# Antibody substitutions against a Synechococcales polymerase nucleotidyl transferase domain-containing protein

Target sequence: MPVHAQRYWEQRLEEDRRLLEERRQNGLKQAQAAAKALRRQWPTVRAVHCFGSVLGDGFRDHSDLDLLVDGLPPEALLDAVSLAEQAGDLPVDLKRGEDLSDDLRARLLRTSQPL

Starting antibody Fv, heavy and light variable domains: VH: EVQLVQSGAEVKKPGSSVKVSCKASGYTFTSHFMHWVRQAPGQGLEWIGEILPAYGDTKYNQKFKDRATLTVDKSTSTAYMELSSLRSEDTAVYYCARLIRYQPGSGLDVWGQGTLVTVSS VL: DIQMTQSPSSVSASVGDRVTITCKASQSISDWLAWYQQKPGKSPKLLIYKGDNLGSGVPSRFSDSGSGTDFTLTISSLQPEDFATYFCQQLLDLPFTFGGGTKVEIK

The site is a mostly helical stretch at the target's N-terminus, together with Asp61 from a loop. It offers aromatic rings (Tyr8, Trp9), charges (Arg12, Glu15, Asp16, Arg18, Glu22) and aliphatic surface (Met1, Leu19, Leu20). Antibody residues are labelled heavy or light, and numbering is sequential along each chain.

All structures and binding changes here are computed predictions, unconfirmed by measurement. The starting design is the first lead.

## Mutant 1

Which way does affinity move with heavy Arg101 to Glu?

Result: Downward, by prediction. In CDR-H3, the arginine forms salt bridges with target Asp16 and Asp61 and hydrogen bonds to the Asp16 backbone. The mutant cannot be placed reliably, but an acid would plausibly be repelled by both aspartates. Arginine stays.

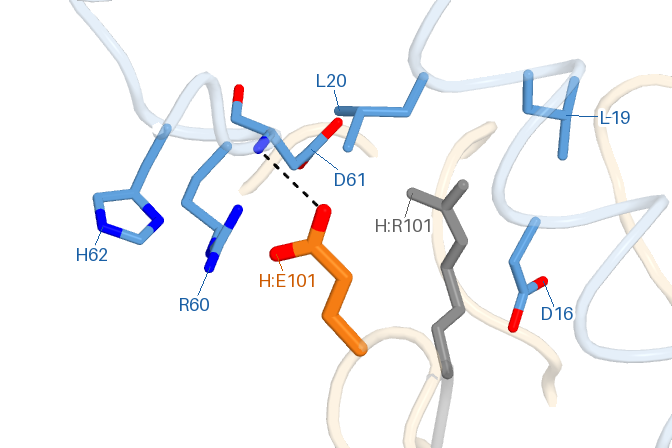
Heavy Arg101 (gray) to Glu (orange), with target residues including Asp16 and Asp61 in blue. Each close-up shows one of several predicted models, with close polar atoms joined by dashes; a bond that most other predictions lack is treated as absent in the text.

## Mutant 2

Should we expect heavy Glu50 to Lys to boost binding?

Result: No, expect a decline. This CDR-H2 glutamate hydrogen bonds to target Tyr8 and pairs with Arg12. The mutant's binding mode is uncertain, though lysine probably sets one positive charge against another. The lead is unchanged.

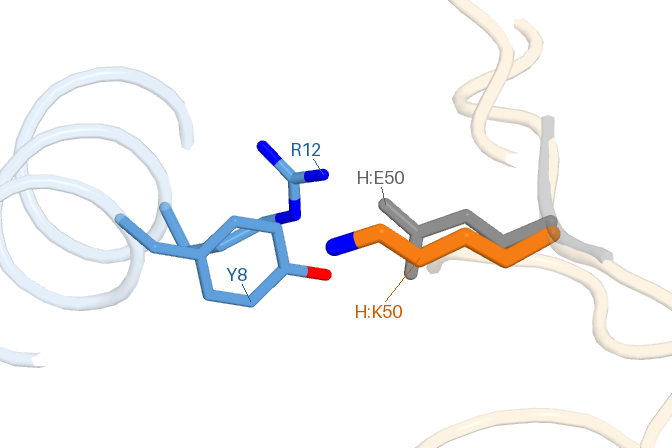
Heavy Glu50 to Lys, overlaid on the earlier pose, with target Tyr8 and Arg12.

## Mutant 3

Would heavy Gly105 to Ala improve on the current lead?

Result: No, a setback is predicted. This CDR-H3 glycine only grazes target Trp9, and the mutant yields no dependable structure. There may be little room for a methyl group, or the loop may need glycine's backbone freedom. Glycine is kept.

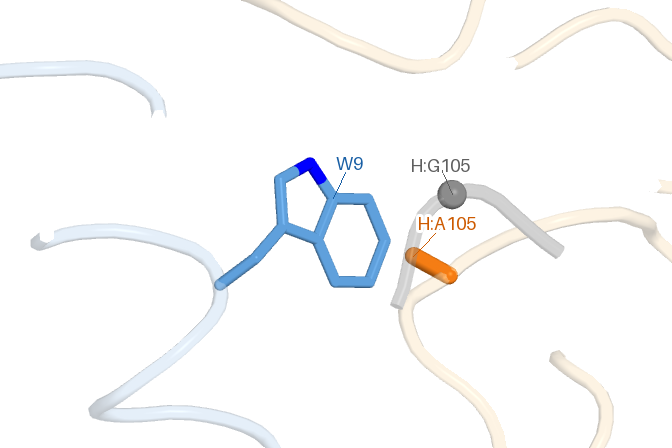
Heavy Gly105 to Ala, overlaid on the earlier pose, with target Trp9.

## Mutant 4

What is the expected effect of heavy Tyr102 to Asp?

Result: It is expected to diminish binding, and is dropped. The CDR-H3 tyrosine lies against target Asp16, Leu20 and Asp61, hydrogen bonding to Asp61 and, through its backbone, to Asp16. The new contacts are uncertain, but trading a ring for an acid beside two aspartates is a likely cause.

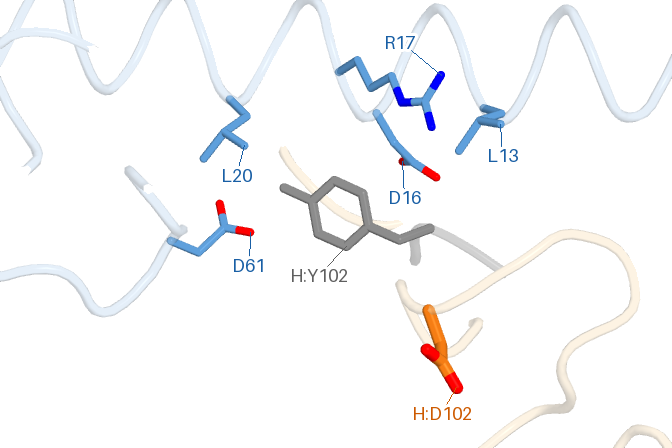
Heavy Tyr102 to Asp, overlaid on the earlier pose, with target Asp16, Leu20 and Asp61.

## Mutant 5

Does light Leu94 to Tyr make the antibody less sticky toward the target?

Result: Yes, it is modelled as less sticky. The CDR-L3 leucine rests against target Tyr8. A larger ring might crowd that contact, although no trustworthy pose is available to check. Leucine remains.

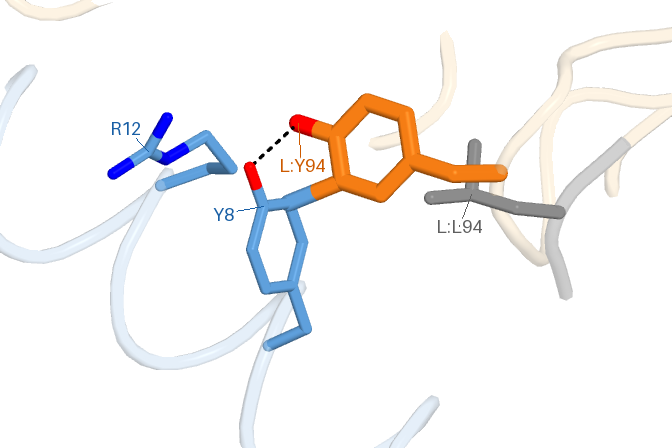
Light Leu94 to Tyr, with target Tyr8 and Arg12.

## Mutant 6

Where does affinity go with heavy Lys59 to Tyr?

Result: Predicted affinity stays about level. The CDR-H2 lysine touches target Tyr8 but sits near positively charged Arg12. Tyrosine keeps the Tyr8 contact and hydrogen bonds to target Gln11 and Glu15. Losses elsewhere, including the salt bridge from heavy Glu50 to target Arg12, may cancel these gains. The lead keeps lysine.

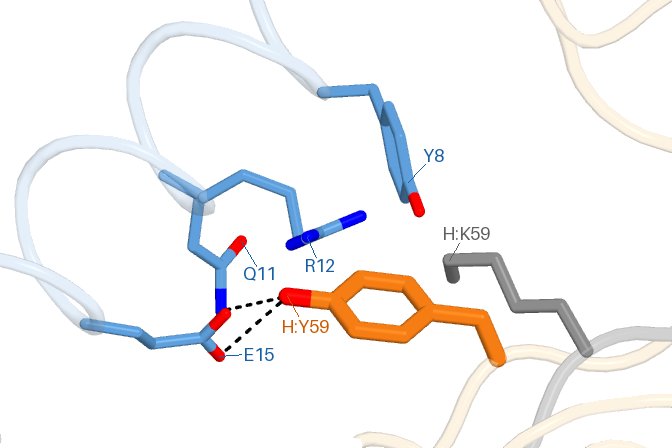
Heavy Lys59 to Tyr, with target Tyr8, Gln11, Arg12 and Glu15.

## Mutant 7

Is light Trp32 to Tyr likely to boost binding?

Result: Yes, a boost is predicted, and this mutant becomes the current lead. Both CDR-L1 rings contact target Met1 and Trp9. Elsewhere, heavy Phe33 gains contact with target Glu15, while heavy Tyr102 loses target Leu20 and light Phe96 loses target Trp9. The smaller ring may fit more easily, but the contacts do not explain the gain.

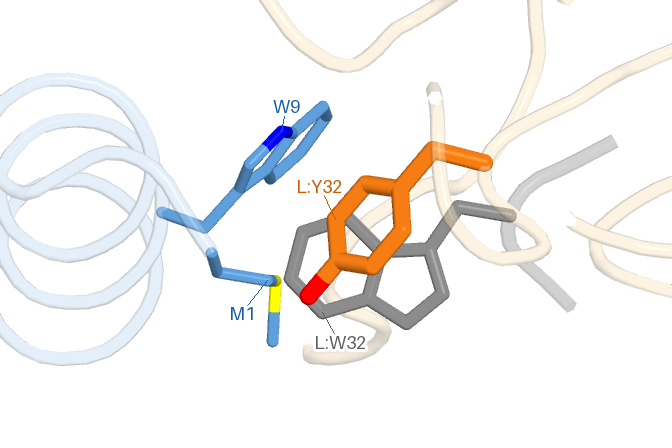
Light Trp32 to Tyr, with target Met1 and Trp9.

## Mutant 8

Would adopting heavy Tyr55 to Ser improve the antibody?

Result: No, it is a computed setback. In the current lead, this CDR-H2 tyrosine lies along target Arg18 and Leu19 and hydrogen bonds to Arg18 and Glu22. Serine makes no lasting contact, presumably because it is too short. Tyrosine stays.

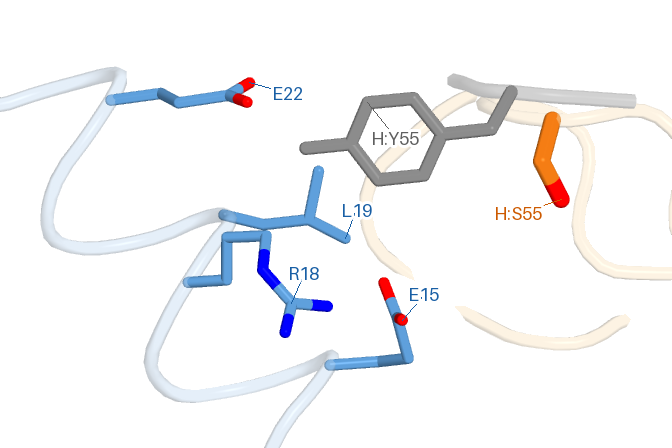
Heavy Tyr55 to Ser, with target Arg18, Leu19 and Glu22.

## Mutant 9

In short, what should heavy Phe33 to Trp do to binding?

Result: It is expected to enhance binding, and joins the current lead. Both CDR-H1 rings press against target Arg12 and Glu15, but tryptophan's indole NH can also donate a hydrogen bond. The new bond to Glu15 probably outweighs the contact that heavy Leu52 loses with the same residue.

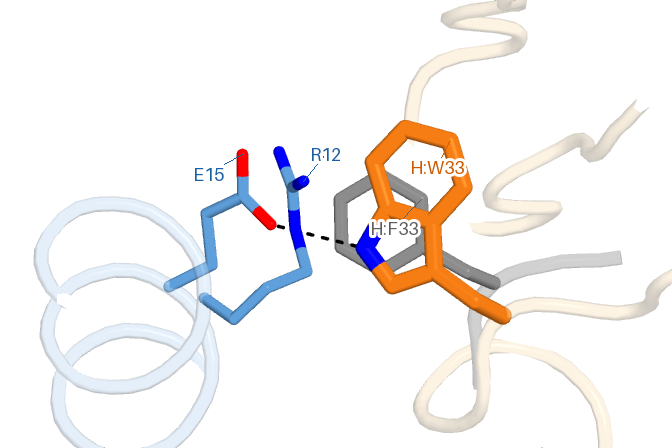
Heavy Phe33 to Trp, with target Arg12 and Glu15.

## Mutant 10

With light Tyr32 to Leu, does the antibody become less sticky?

Result: No, it is predicted to be about equally sticky, so tyrosine is retained. Leucine holds target Met1 but loses Trp9, against which light Leu91 now settles, perhaps compensating. An aromatic ring seems optional here.

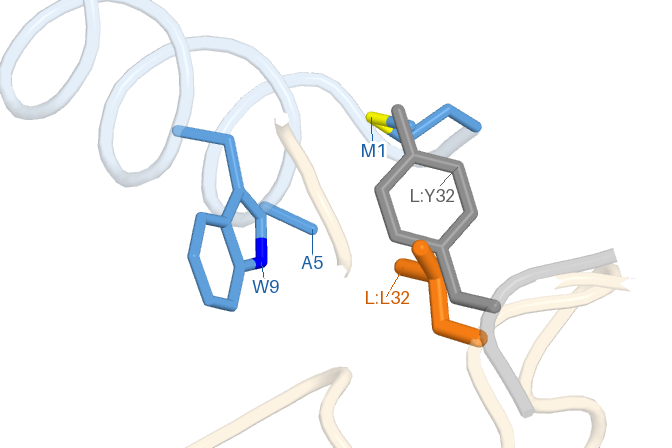
Light Tyr32 to Leu, with target Met1, Ala5 and Trp9.

## Mutant 11

In which direction does heavy Leu99 to Arg move affinity?

Result: Upward, in the computation, making this the current lead. The CDR-H3 leucine contacts only target Trp9. The longer arginine preserves that contact and adds a salt bridge to target Asp16, the likeliest source of the gain. Light Leu92 also picks up a backbone hydrogen bond to target Trp9, and light Asp93 bonds to target His4, though a few packing contacts lapse.

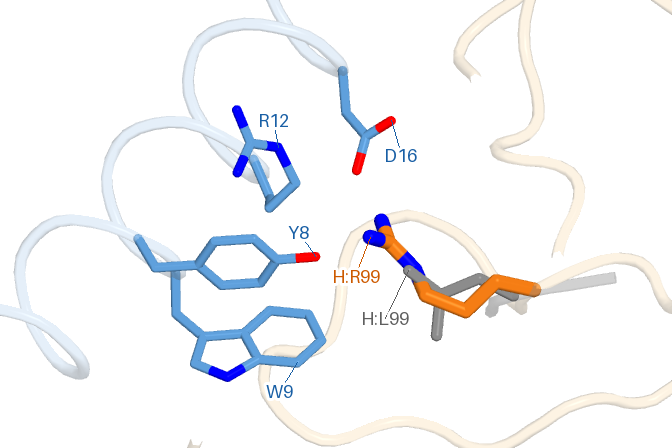
Heavy Leu99 to Arg, with target Trp9 and Asp16.

## Mutant 12

Should we expect a boost from heavy Arg99 to Val?

Result: No, expect a large decline. Short, neutral valine gives up both the contact with target Trp9 and the salt bridge to Asp16. Heavy Glu50 regains its pairing with target Arg12, which appears to be poor compensation. Arginine is kept.

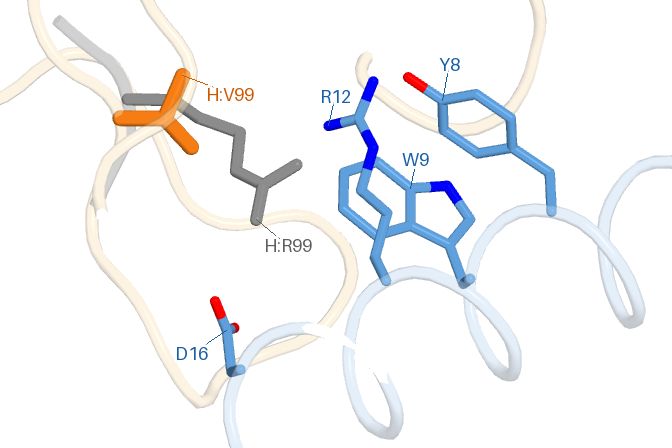
Heavy Arg99 to Val, with target Trp9, Arg12 and Asp16.

## Mutant 13

Would swapping in heavy Tyr102 to Phe improve the current lead?

Result: No, it is modelled as a lateral change and is not adopted. Phenylalanine loses target Asp61, keeps the packing and backbone hydrogen bond with Asp16, and reaches Leu20. Read alongside the aspartate mutant, this suggests that the ring matters more than its hydroxyl.

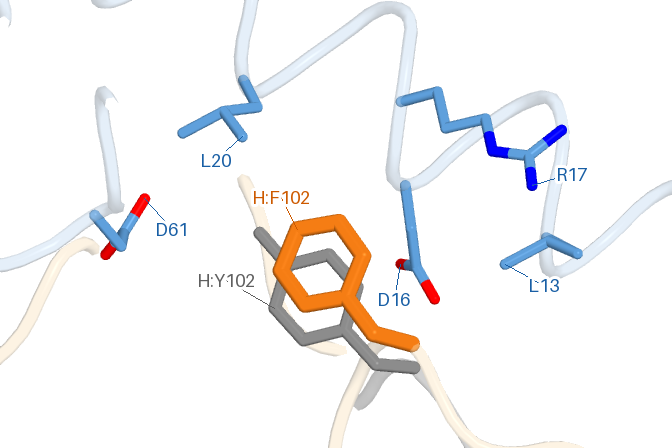
Heavy Tyr102 to Phe, with target Asp16, Leu20 and Asp61.

## Mutant 14

What effect on binding is expected from heavy Tyr55 to Arg?

Result: Binding is expected to diminish. Tyrosine now touches target Leu19 and hydrogen bonds to Glu22. Arginine exchanges both for a salt bridge to target Glu15 and comes close to Arg18. Lost contacts and repulsion probably cost more than the bridge returns. The lead stands.

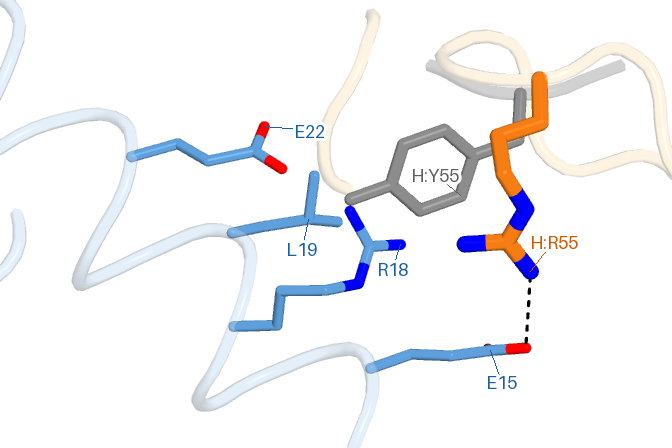
Heavy Tyr55 to Arg, with target Glu15, Arg18, Leu19 and Glu22.

## Mutant 15

Is the antibody less sticky with heavy Arg99 to Trp?

Result: Yes, less sticky by prediction. Tryptophan covers target Trp9 and Arg12, and heavy Glu50 again pairs with that arginine, but the salt bridge from this position to target Asp16 disappears. Bulk apparently cannot replace the charge, so heavy Arg99 remains.

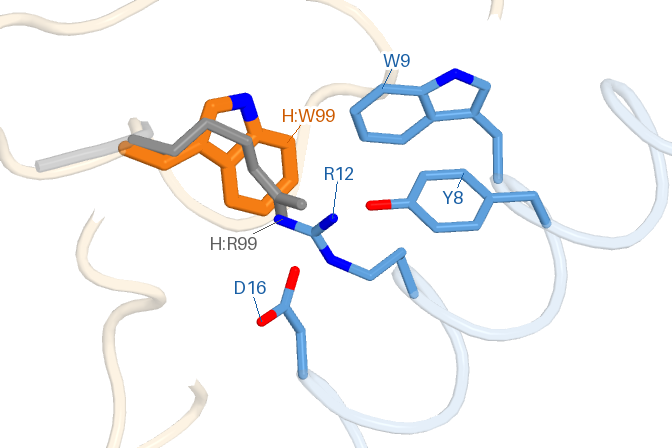
Heavy Arg99 to Trp, with target Trp9, Arg12 and Asp16.

## Mutant 16

Which way does heavy Gly105 to Tyr shift affinity?

Result: Predicted affinity falls sharply, and glycine stays. Tyrosine meets target Trp9 more fully than glycine does, but heavy Pro104 and light Tyr32 both lose that residue, and light Leu92 loses target Met1. The ring seems to displace its neighbours, which fits alanine's decline at the same spot.

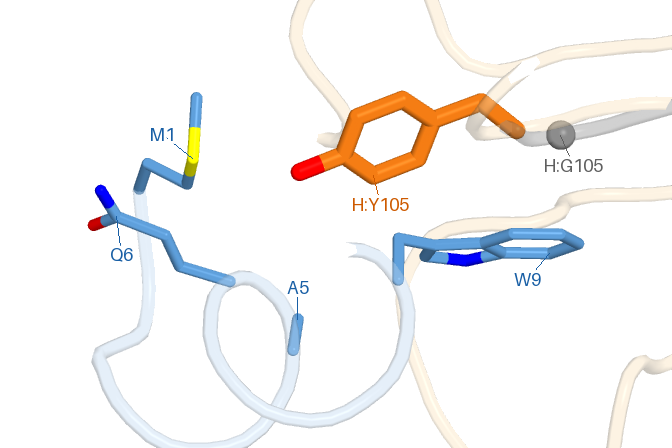
Heavy Gly105 to Tyr, with target Met1 and Trp9.

## The final design and what the target wants

The best design is mutant 11, which combines light Trp32 to Tyr, heavy Phe33 to Trp and heavy Leu99 to Arg. It is predicted to bind far better than the start, with a confidently modelled interface.

Final sequence: VH: EVQLVQSGAEVKKPGSSVKVSCKASGYTFTSHWMHWVRQAPGQGLEWIGEILPAYGDTKYNQKFKDRATLTVDKSTSTAYMELSSLRSEDTAVYYCARRIRYQPGSGLDVWGQGTLVTVSS VL: DIQMTQSPSSVSASVGDRVTITCKASQSISDYLAWYQQKPGKSPKLLIYKGDNLGSGVPSRFSDSGSGTDFTLTISSLQPEDFATYFCQQLLDLPFTFGGGTKVEIK

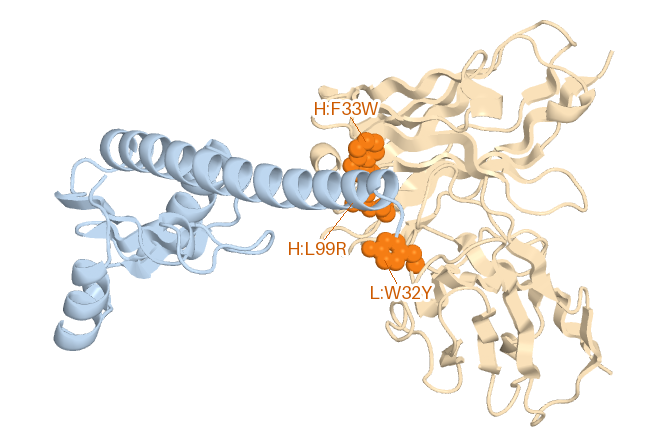
The final complex, with the target pale blue, the antibody pale orange and the substituted side chains as orange spheres.

The predictions favor arginine at heavy 99 and 101, facing the target's acidic Asp16 and Asp61 patch, with either tyrosine or phenylalanine at heavy 102. They also favor rings that both pack and hydrogen bond: tryptophan at heavy 33 for target Arg12 and Glu15, and tyrosine at heavy 55 for target Leu19 and Glu22.

Around target Met1, Tyr8 and Trp9, they favor limited bulk: glycine at heavy 105, leucine at light 94, and tyrosine or leucine at light 32, with heavy Glu50 bonding to target Tyr8.

They disfavor acids at heavy 101 or 102, positive charges at heavy 50 or 55, short side chains at heavy 55 or 99, and enlarging heavy 105.